Student: The target is a bacterial methyltransferase domain-containing protein: MLNPSLSAGARQEQARWNERYQQSTSAPQPCRVLQENRHLLPRTGTALDLACGLGGNAYFLAAQGLETWAWDISDVAIDRVRQTAQQRGLLIHADIRDVAANPPAPVSFDVIVVSRFLDRGLTSALIEALKPNGRLYYQTFIKQAPEDVGPKEDQFRLDAQELLNMFRPLRILVYREEAQVGDLTSGWRNEALLVGQKEP

The starting minibinder is: MVKISVIPDDDFVVLDSFQADPKDPEKTFEKGLKLVEKFKGEPISIIIYSDDKEQAKALRDAFKAKGLKAYVQELDGN

Structure prediction before any mutation:
């Protein structure tokens, strides 16, 4: 089924990411902030992998017992997520979605994961989309990275402590932003990582 | 543990990757060059994930000597 509700700009973005994902033969992995902090996940509930790509976070969340939604603008990515979920018997609701235009509804998810995606305009919507006690896992690229890895445009890179400041209304459980401090060959330096909890 | 990933220069989508035998760095390098050949003509970078920093630096330098962009990242603890 064609989705004519996507804007022209969204269709351009979809085509760009479709081409990129078609080239990938790698098995996707859950992001570091999610893997390292799995002990902070609820045992049951709903989860969202926002801008999920090839689904690494979604598969991880569903394997933990969470009913999982996975949204991405790329139909190539979503088709792969649906296929993998079926093959593995995972409860994942994968949908093609322009999340900038169609953010999650308020009070919808116990867990939201965002990795390697940055839209500052979604900050309030993400906080509001968490249920009481819900948890946000977020990681993405920073400007002060020691390596030139990832997106080149500054708009897709966080300023110093920006991720922390964006989500300060949440109770911050974990924050990591090592950047260029100390031994540059050690640590996780190209991204900032955050886990936050919404108050009851 | 050693993992080699190939990504495009301008984003973060892993195009392909493999786990390597840390006891055989020469085979790791050869396998890495073969992996890069799949994407010849495209601007790509090599990420070397390792918990052995000296071996990782040696691999990085070897790839750089072939004119490739390469860098080291701490192996995640999965």
């Amino acid at each position: 089924m064609l989705n004519p509700s996507l804007s022209a700009g969204a269709r351009q973005e979809q085509a760009r990411w479709n081409e990129r994902y078609q080239q990938s033969t790698s098995a996707p992995q859950p992001c570091r902030v999610l893997q390292e902090n799995r002990h902070l996940l609820p045992r049951t509930g709903t989860a969202l992998d926002l801008a999920c790509g090839l689904g690494g976070n979604a598969y991880f969340l569903a394997a933990q017992g969470l009913e999982t939604w996975a949204w991405d603008i790329s139909d190539v990515a979503i088709d792969r997520v649906r296929q993998t979920a079926q093959q593995r018997g995972l409860l994942i609701h994968a949908d093609i979605r322009d999340v900038a235009a169609n953010p999650p509804a308020p009070v919808s998810f116990d867990v939201i994961v965002v990795s390697r995606f940055l839209d500052r305009g979604l900050t309030s919507a993400l906080i509001e989309a968490l249920k009481p006690n819900g948890r946000l896992y977020y990681q993405t690229f920073i400007k002060q990275a020691p390596e030139d890895v990832g997106p080149k445009e500054d708009q897709f890179r966080l300023d110093a402590q920006e991720l922390l400041n964006m989500f300060r209304p949440l109770r911050i459980l974990v924050y990591r932003e090592e950047a260029q401090v100390g031994d540059l060959t050690s640590g996780w330096r190209n991204e900032a990582l955050l886990v936050g909890q919404k108050e009851p | 543990m050693v993992k080699i990933s190939v990504i495009p220069d301008d984003d973060f989508v892993v195009l392909d990757s493999f786990q390597a035998d840390p006891k055989d760095p020469e085979k790791t390098f050869e396998k890495g060059l073969k992996l890069v050949e799949k994407f010849k003509g495209e601007p790509i970078s090599i990420i070397i994930y390792s918990d052995d920093k000296e071996q990782a630096k040696a691999l990085r330098d070897a790839f750089k000597a072939k004119g490739l962009k390469a860098y080291v990242q701490e192996l995640d603890g999965n």

Every structure and binding effect here is a computed prediction, with no experimental measurement behind it.

What does V14I/Y71K do? Binder V14 rests on target S26 and hydrogen-bonds through its backbone to S24, while binder Y71 packs against target E147 and V149.

Tutor: The mutant is less likely to bind, by the model, and has no reliable pose. Lysine may cover target V149 less well than a ring, though either swap could be responsible.

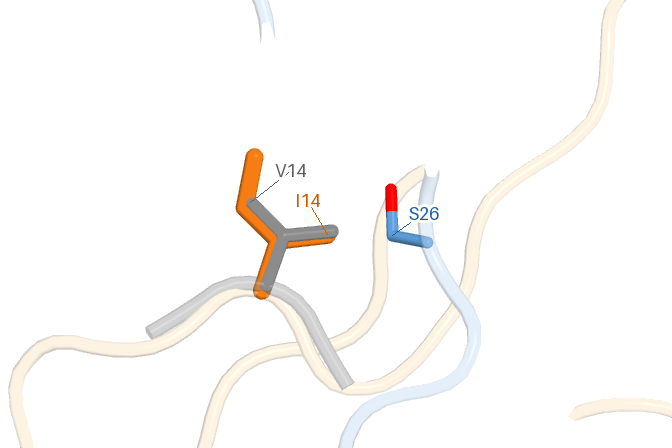
V14I overlaid on the earlier pose near S26, with the old side chain gray, the new one orange and target residues blue. The close-ups each come from a single predicted structure, whose polar contacts are dashed; the description keeps to bonds found in a majority of the models.

Student: And P8E/L15T? P8 leans on target R20; L15 touches target Q23 and pairs its backbone with T25.

Tutor: Predicted binding becomes far less likely. Without a dependable pose, I can only suggest that two polar replacements sacrifice useful packing.

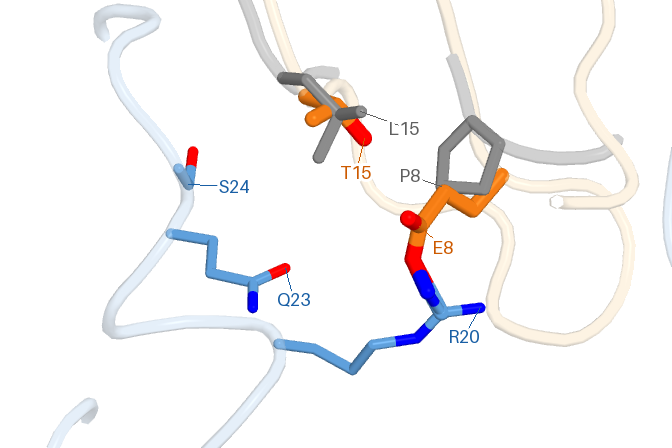
P8E/L15T beside target R20, Q23 and S24.

Student: In D10Q/L75D, D10 starts with a salt bridge to target R20, and L75 grazes target R32.

Tutor: The model rates this mutant less likely to bind and cannot place it confidently. Glutamine cannot form a salt bridge, which may contribute.

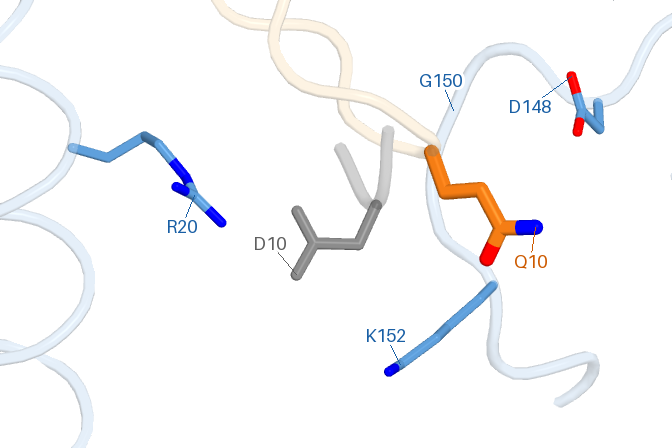
D10Q with target R20, D148, G150 and K152.

Student: What about Y49A/K53I/K57R? K53 hydrogen-bonds to target S186, while Y49 and K57 only brush target W188 and T185, respectively.

Tutor: It is much less likely to bind, by the model, with no settled pose. Isoleucine's side chain cannot hydrogen-bond, and alanine might leave a gap in the binder's own fold.

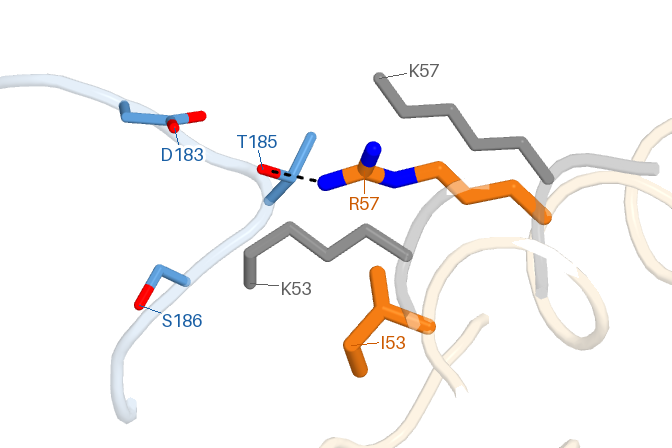
K53I/K57R near target D183, T185 and S186.

Student: K53N/Y71F changes the lysine that bonds to target S186 and the ring on target E147 and V149.

Tutor: The predicted chance of binding is about the same, so the starting design remains the incumbent. N53 bonds to target T185 instead, and F71 keeps both packing partners, suggesting the hydroxyl is dispensable. Binder Q73 and E74 trade some contacts for others.

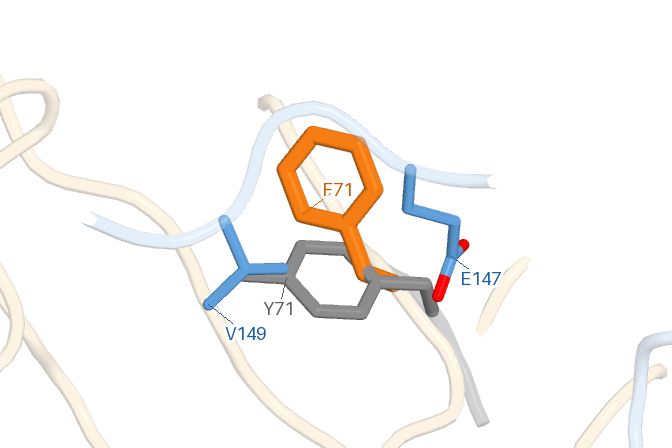
Y71F against target E147 and V149.

Student: Suppose it is Y71F/L75I, pairing that ring swap with a change to the leucine that grazes target R32?

Tutor: This one is more likely to bind, by the model, and becomes the incumbent. Both positions keep their contacts, while binder E74 gains a hydrogen bond to target S186 and loses packing on G187. Such small shifts don't clearly explain the gain, and neither swap appears alone.

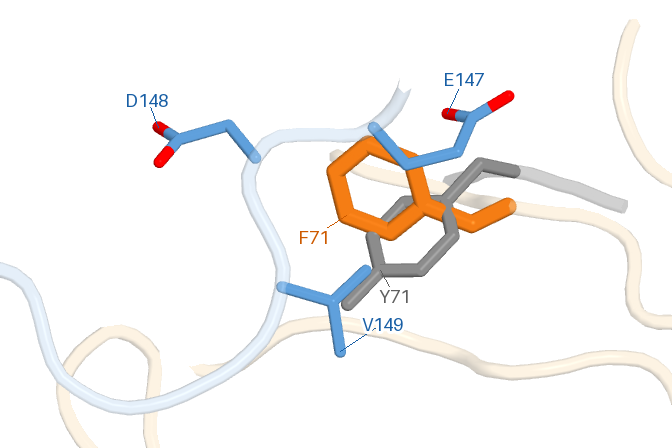
Y71F beside target E147, D148 and V149.

Student: How does V14R/E74R compare? V14 sits by target S24 and S26, and E74 hydrogen-bonds to target S186 and the backbone of G187.

Tutor: Binding is far less likely in the prediction, and the placement is uncertain. Arginine may be too long at 14, and at 74 it puts positive charge near target R32.

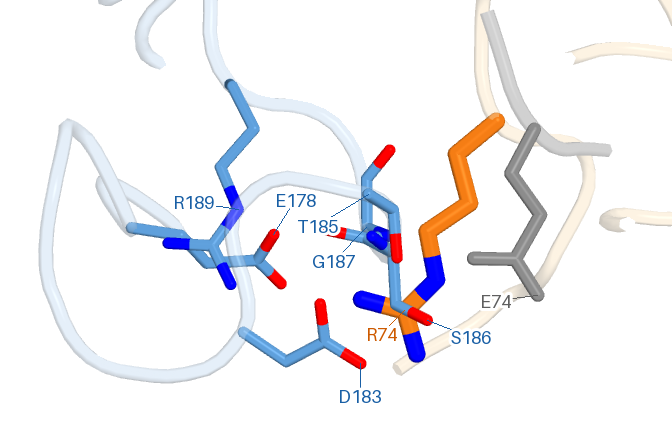
E74R overlaid on the earlier pose, near target D183, S186, G187 and R189.

Student: Consider D10L/D11Q/D16S. D10 and D11 both form salt bridges with target R20, and D16 hydrogen-bonds to target T25.

Tutor: The modelled likelihood of binding falls sharply, and no trustworthy pose emerges. Removing three acids probably spoils the charge match with this arginine-bearing surface.

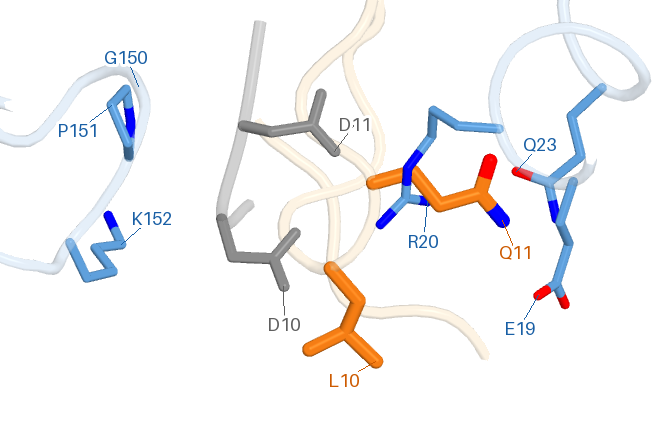
D10L/D11Q overlaid on the earlier pose, near target E19, R20, Q23 and K152.

Student: What of I7Y/F12Y/V13A? I7 skims target V149, F12 packs on target W17, R116 and F141, and V13 on target W17, R20 and Y21.

Tutor: By the model, it is far less likely to bind, with no clear docking position. Alanine may underfill the space beside the target's aromatic rings, or either tyrosine may crowd its neighbors.

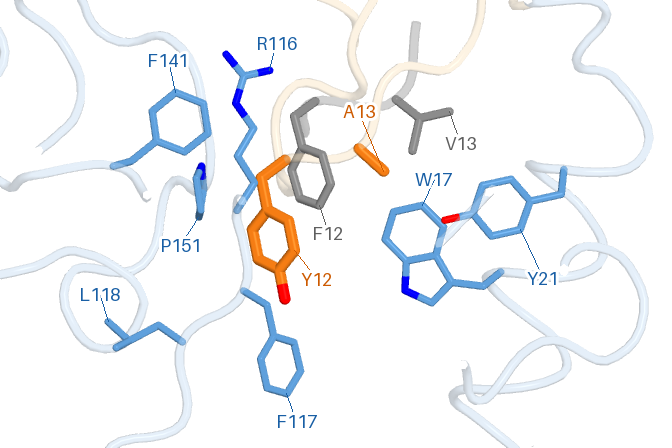
F12Y/V13A among target W17, Y21, R116 and F141.

Student: And I7P/F71R? Both old residues meet target V149, I7 only lightly, and F71 also lies on target E147.

Tutor: The model finds binding much less likely and offers no firm pose. Proline can disrupt the binder's first strand. Arginine at 71, like lysine earlier, replaces a ring with a flexible, charged chain that may suit target V149 poorly.

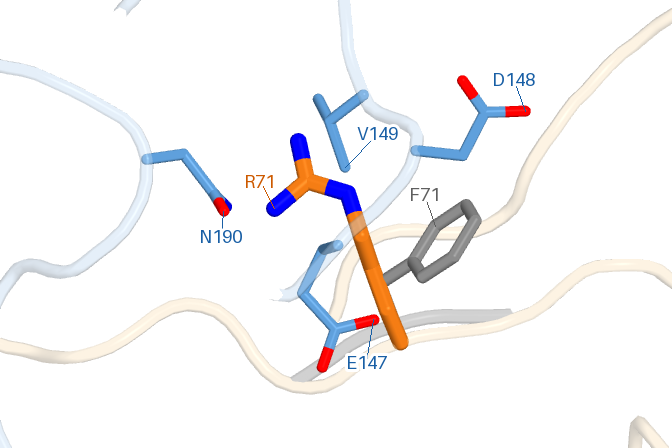
F71R overlaid on the earlier pose, with target E147, D148, V149 and N190.

Student: Take V13W/K53R/D76E. V13 packs on target W17, R20 and Y21. In this incumbent, K53 engages target D183, T185 and S186, while D76 pairs with target R32 near the like-charged E36.

Tutor: This mutant is far less likely to bind, by the model, and its position is unresolved. Tryptophan may overfill the site. Given the alanine mutant, 13 perhaps needs a medium size, though both came with other swaps.

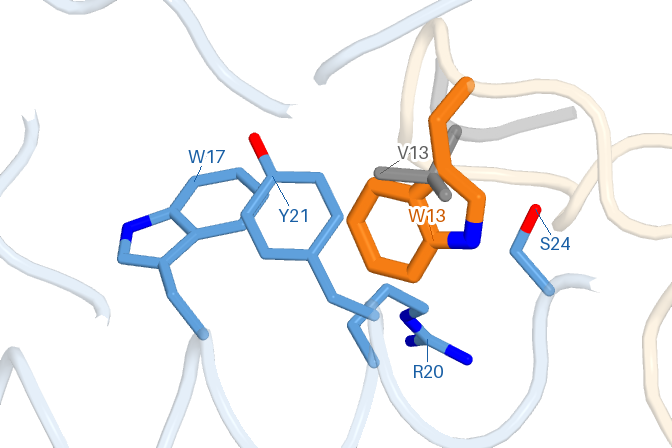
V13W overlaid on the earlier pose, beside target W17, R20, Y21 and S24.

Student: What happens with P8A/D9T? P8 rests on target R20, and D9's backbone hydrogen-bonds to target K152.

Tutor: The pair makes binding far more likely, by the model, and gives a new incumbent. A8 still touches target R20, while T9 packs on target V149 and forms a backbone-to-backbone hydrogen bond with G150. Binder D10 switches its salt bridge from target R20 to K152, and D11 gains one with target R16. Removing proline may let the loop settle differently, and threonine may suit the neighborhood of target D148 better than an acid. The credit is shared.

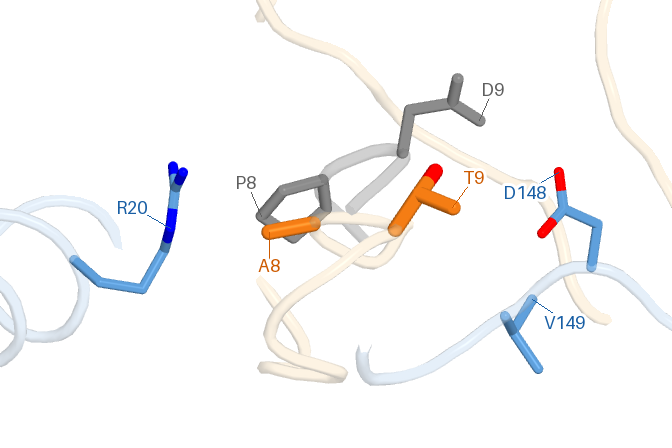
P8A/D9T with target R20, D148 and V149.

Student: How about F12G/Y49Q/I75L? F12 now packs on target R116, F141 and V149; Y49 and I75 have no lasting target contact.

Tutor: It is more likely to bind, by the model, so all three swaps carry forward. G12's backbone hydrogen-bonds to target R116, the restored L75's backbone bonds to target R32, and Q49 brushes target W188. Binder E74 adds a salt bridge to target R176 and packing on R32 and W188, though D11's bridge to target R16 goes. Glycine's flexibility may repay the lost ring, but its contribution isn't isolated.

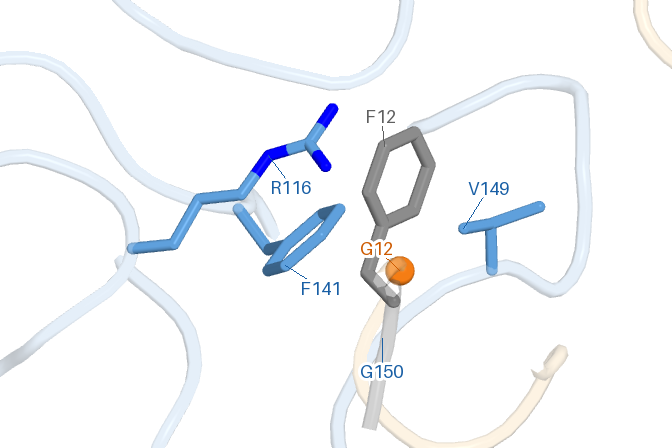
F12G near target R116, F141, V149 and G150.

Student: Now L15V/K53R. L15's backbone pairs with target T25, and K53 hydrogen-bonds to target S186.

Tutor: Binding is predicted to be less likely. The pose shifts: V15 packs on target R20 and bonds to S24, R53 scarcely reaches target T185, and binder T9 loses its bond to target G150. Valine, branched close to the backbone like the earlier threonine, might disturb the strand's alignment.

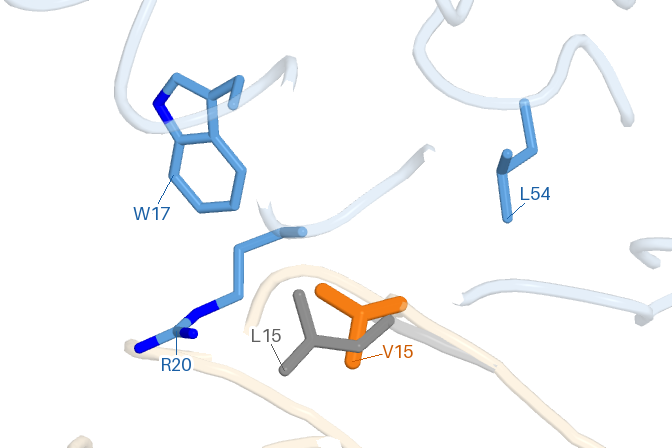
L15V near target W17, R20 and L54, with the old binder laid onto the new pose.

Student: What does V14T/T28I/Q55E do? V14 contacts target S24 and S26, while T28 and Q55, on the binder's helices, make no steady target contact.

Tutor: The model sees it as about equally likely to bind, and the incumbent stays. T14 keeps both contacts, plausibly because threonine resembles valine in shape. I28 and E55 still find no regular partner.

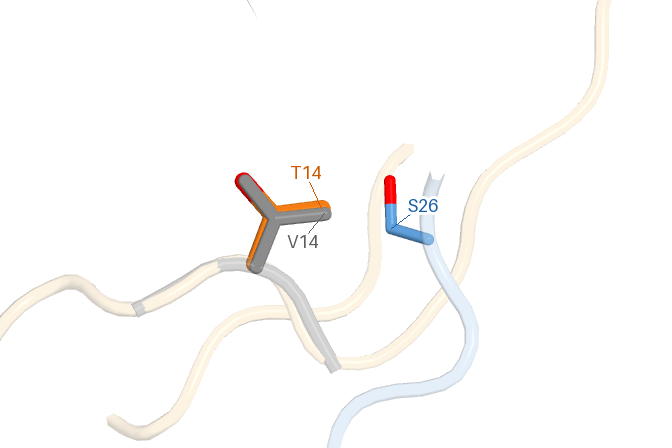
V14T beside target S26.

Student: And V14T/Q55E, with the same starting contacts but T28 left alone?

Tutor: Again the predicted likelihood is essentially unchanged, so neither swap is kept. T14 holds the same contacts and E55 has no stable one. Comparing these two mutants suggests T28I matters little.

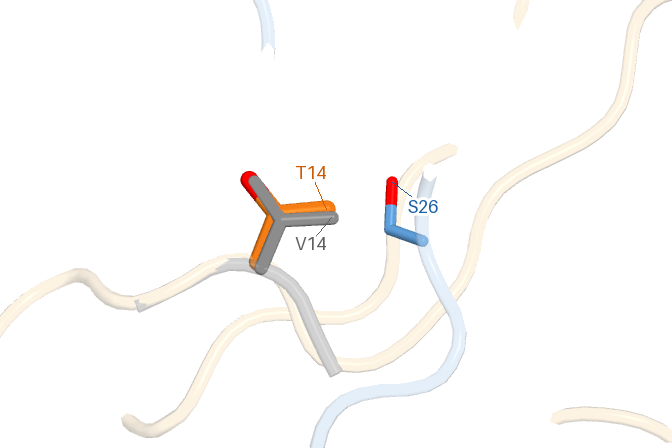
V14T with target S26.

Student: What about K3D/D16E? K3 lightly touches target Q29, and D16 hydrogen-bonds to target T25.

Tutor: By the model, it is far less likely to bind. D3 has no steady target contact, and E16 bonds to target T25, including its backbone, but the pose moves. Binder I7, A8 and T9 lose their hold on target V149, R20 and G150, respectively, despite new salt bridges from D10. The longer acid may displace the loop, or the charge reversal may unsettle it.

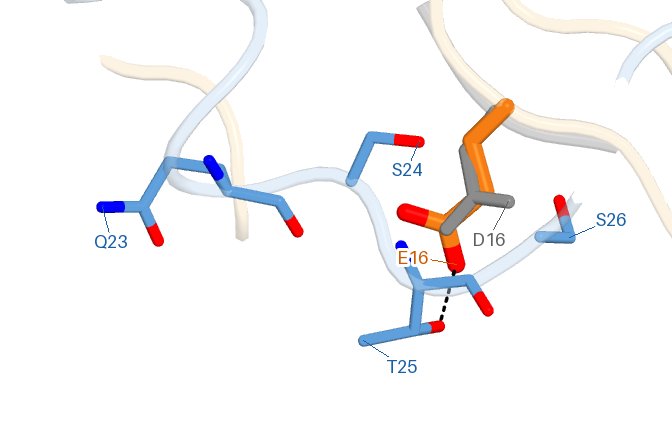
D16E by target Q23, S24, T25 and S26, with the old binder laid onto the new pose.

Student: Which design is best overall, and what does this target want?

Tutor: The best carries P8A/D9T/F12G/Y49Q/Y71F and is far more likely to bind than the start, by the model, with a confidently predicted interface: MVKISVIATDDGVVLDSFQADPKDPEKTFEKGLKLVEKFKGEPISIIIQSDDKEQAKALRDAFKAKGLKAFVQELDGN

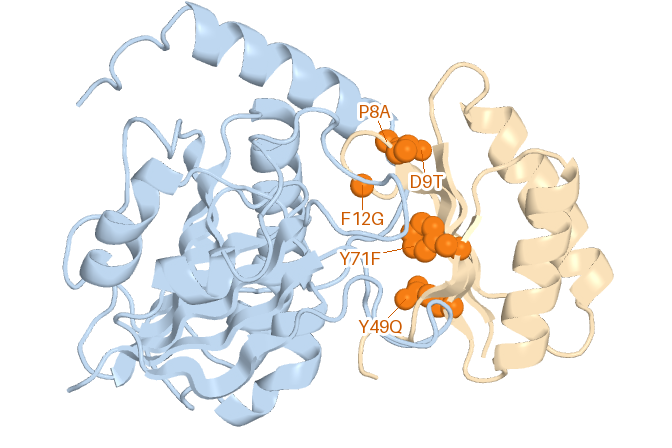
The final complex, with the target pale blue, the binder pale orange and side chains differing from the start as orange spheres.

Tutor: The predictions favor a binder whose residues 7 to 16 lie closely along the target, with backbone hydrogen bonds from 9, 12, 14 and 15 to target G150, R116, S24 and T25, respectively. That suits alanine at 8, threonine at 9 and glycine at 12, with valine at 13 against target R20 and Y21, valine or threonine at 14, leucine at 15 and aspartate at 16.

They also favor acids facing the target's positive charges: binder D10 with K152, D11 and E42 with R20, and E74 with R32 and R176. An aromatic ring at binder 71 and isoleucine at 7 cover target V149, while lysine or asparagine at 53 can hydrogen-bond to the target's T185–S186 loop.

They disfavor removing those acids, putting positive charge at 71 or 74, greatly resizing 13 or 14, and swaps that pull the loop off target G150. Since every mutant combines swaps, these preferences remain inferences.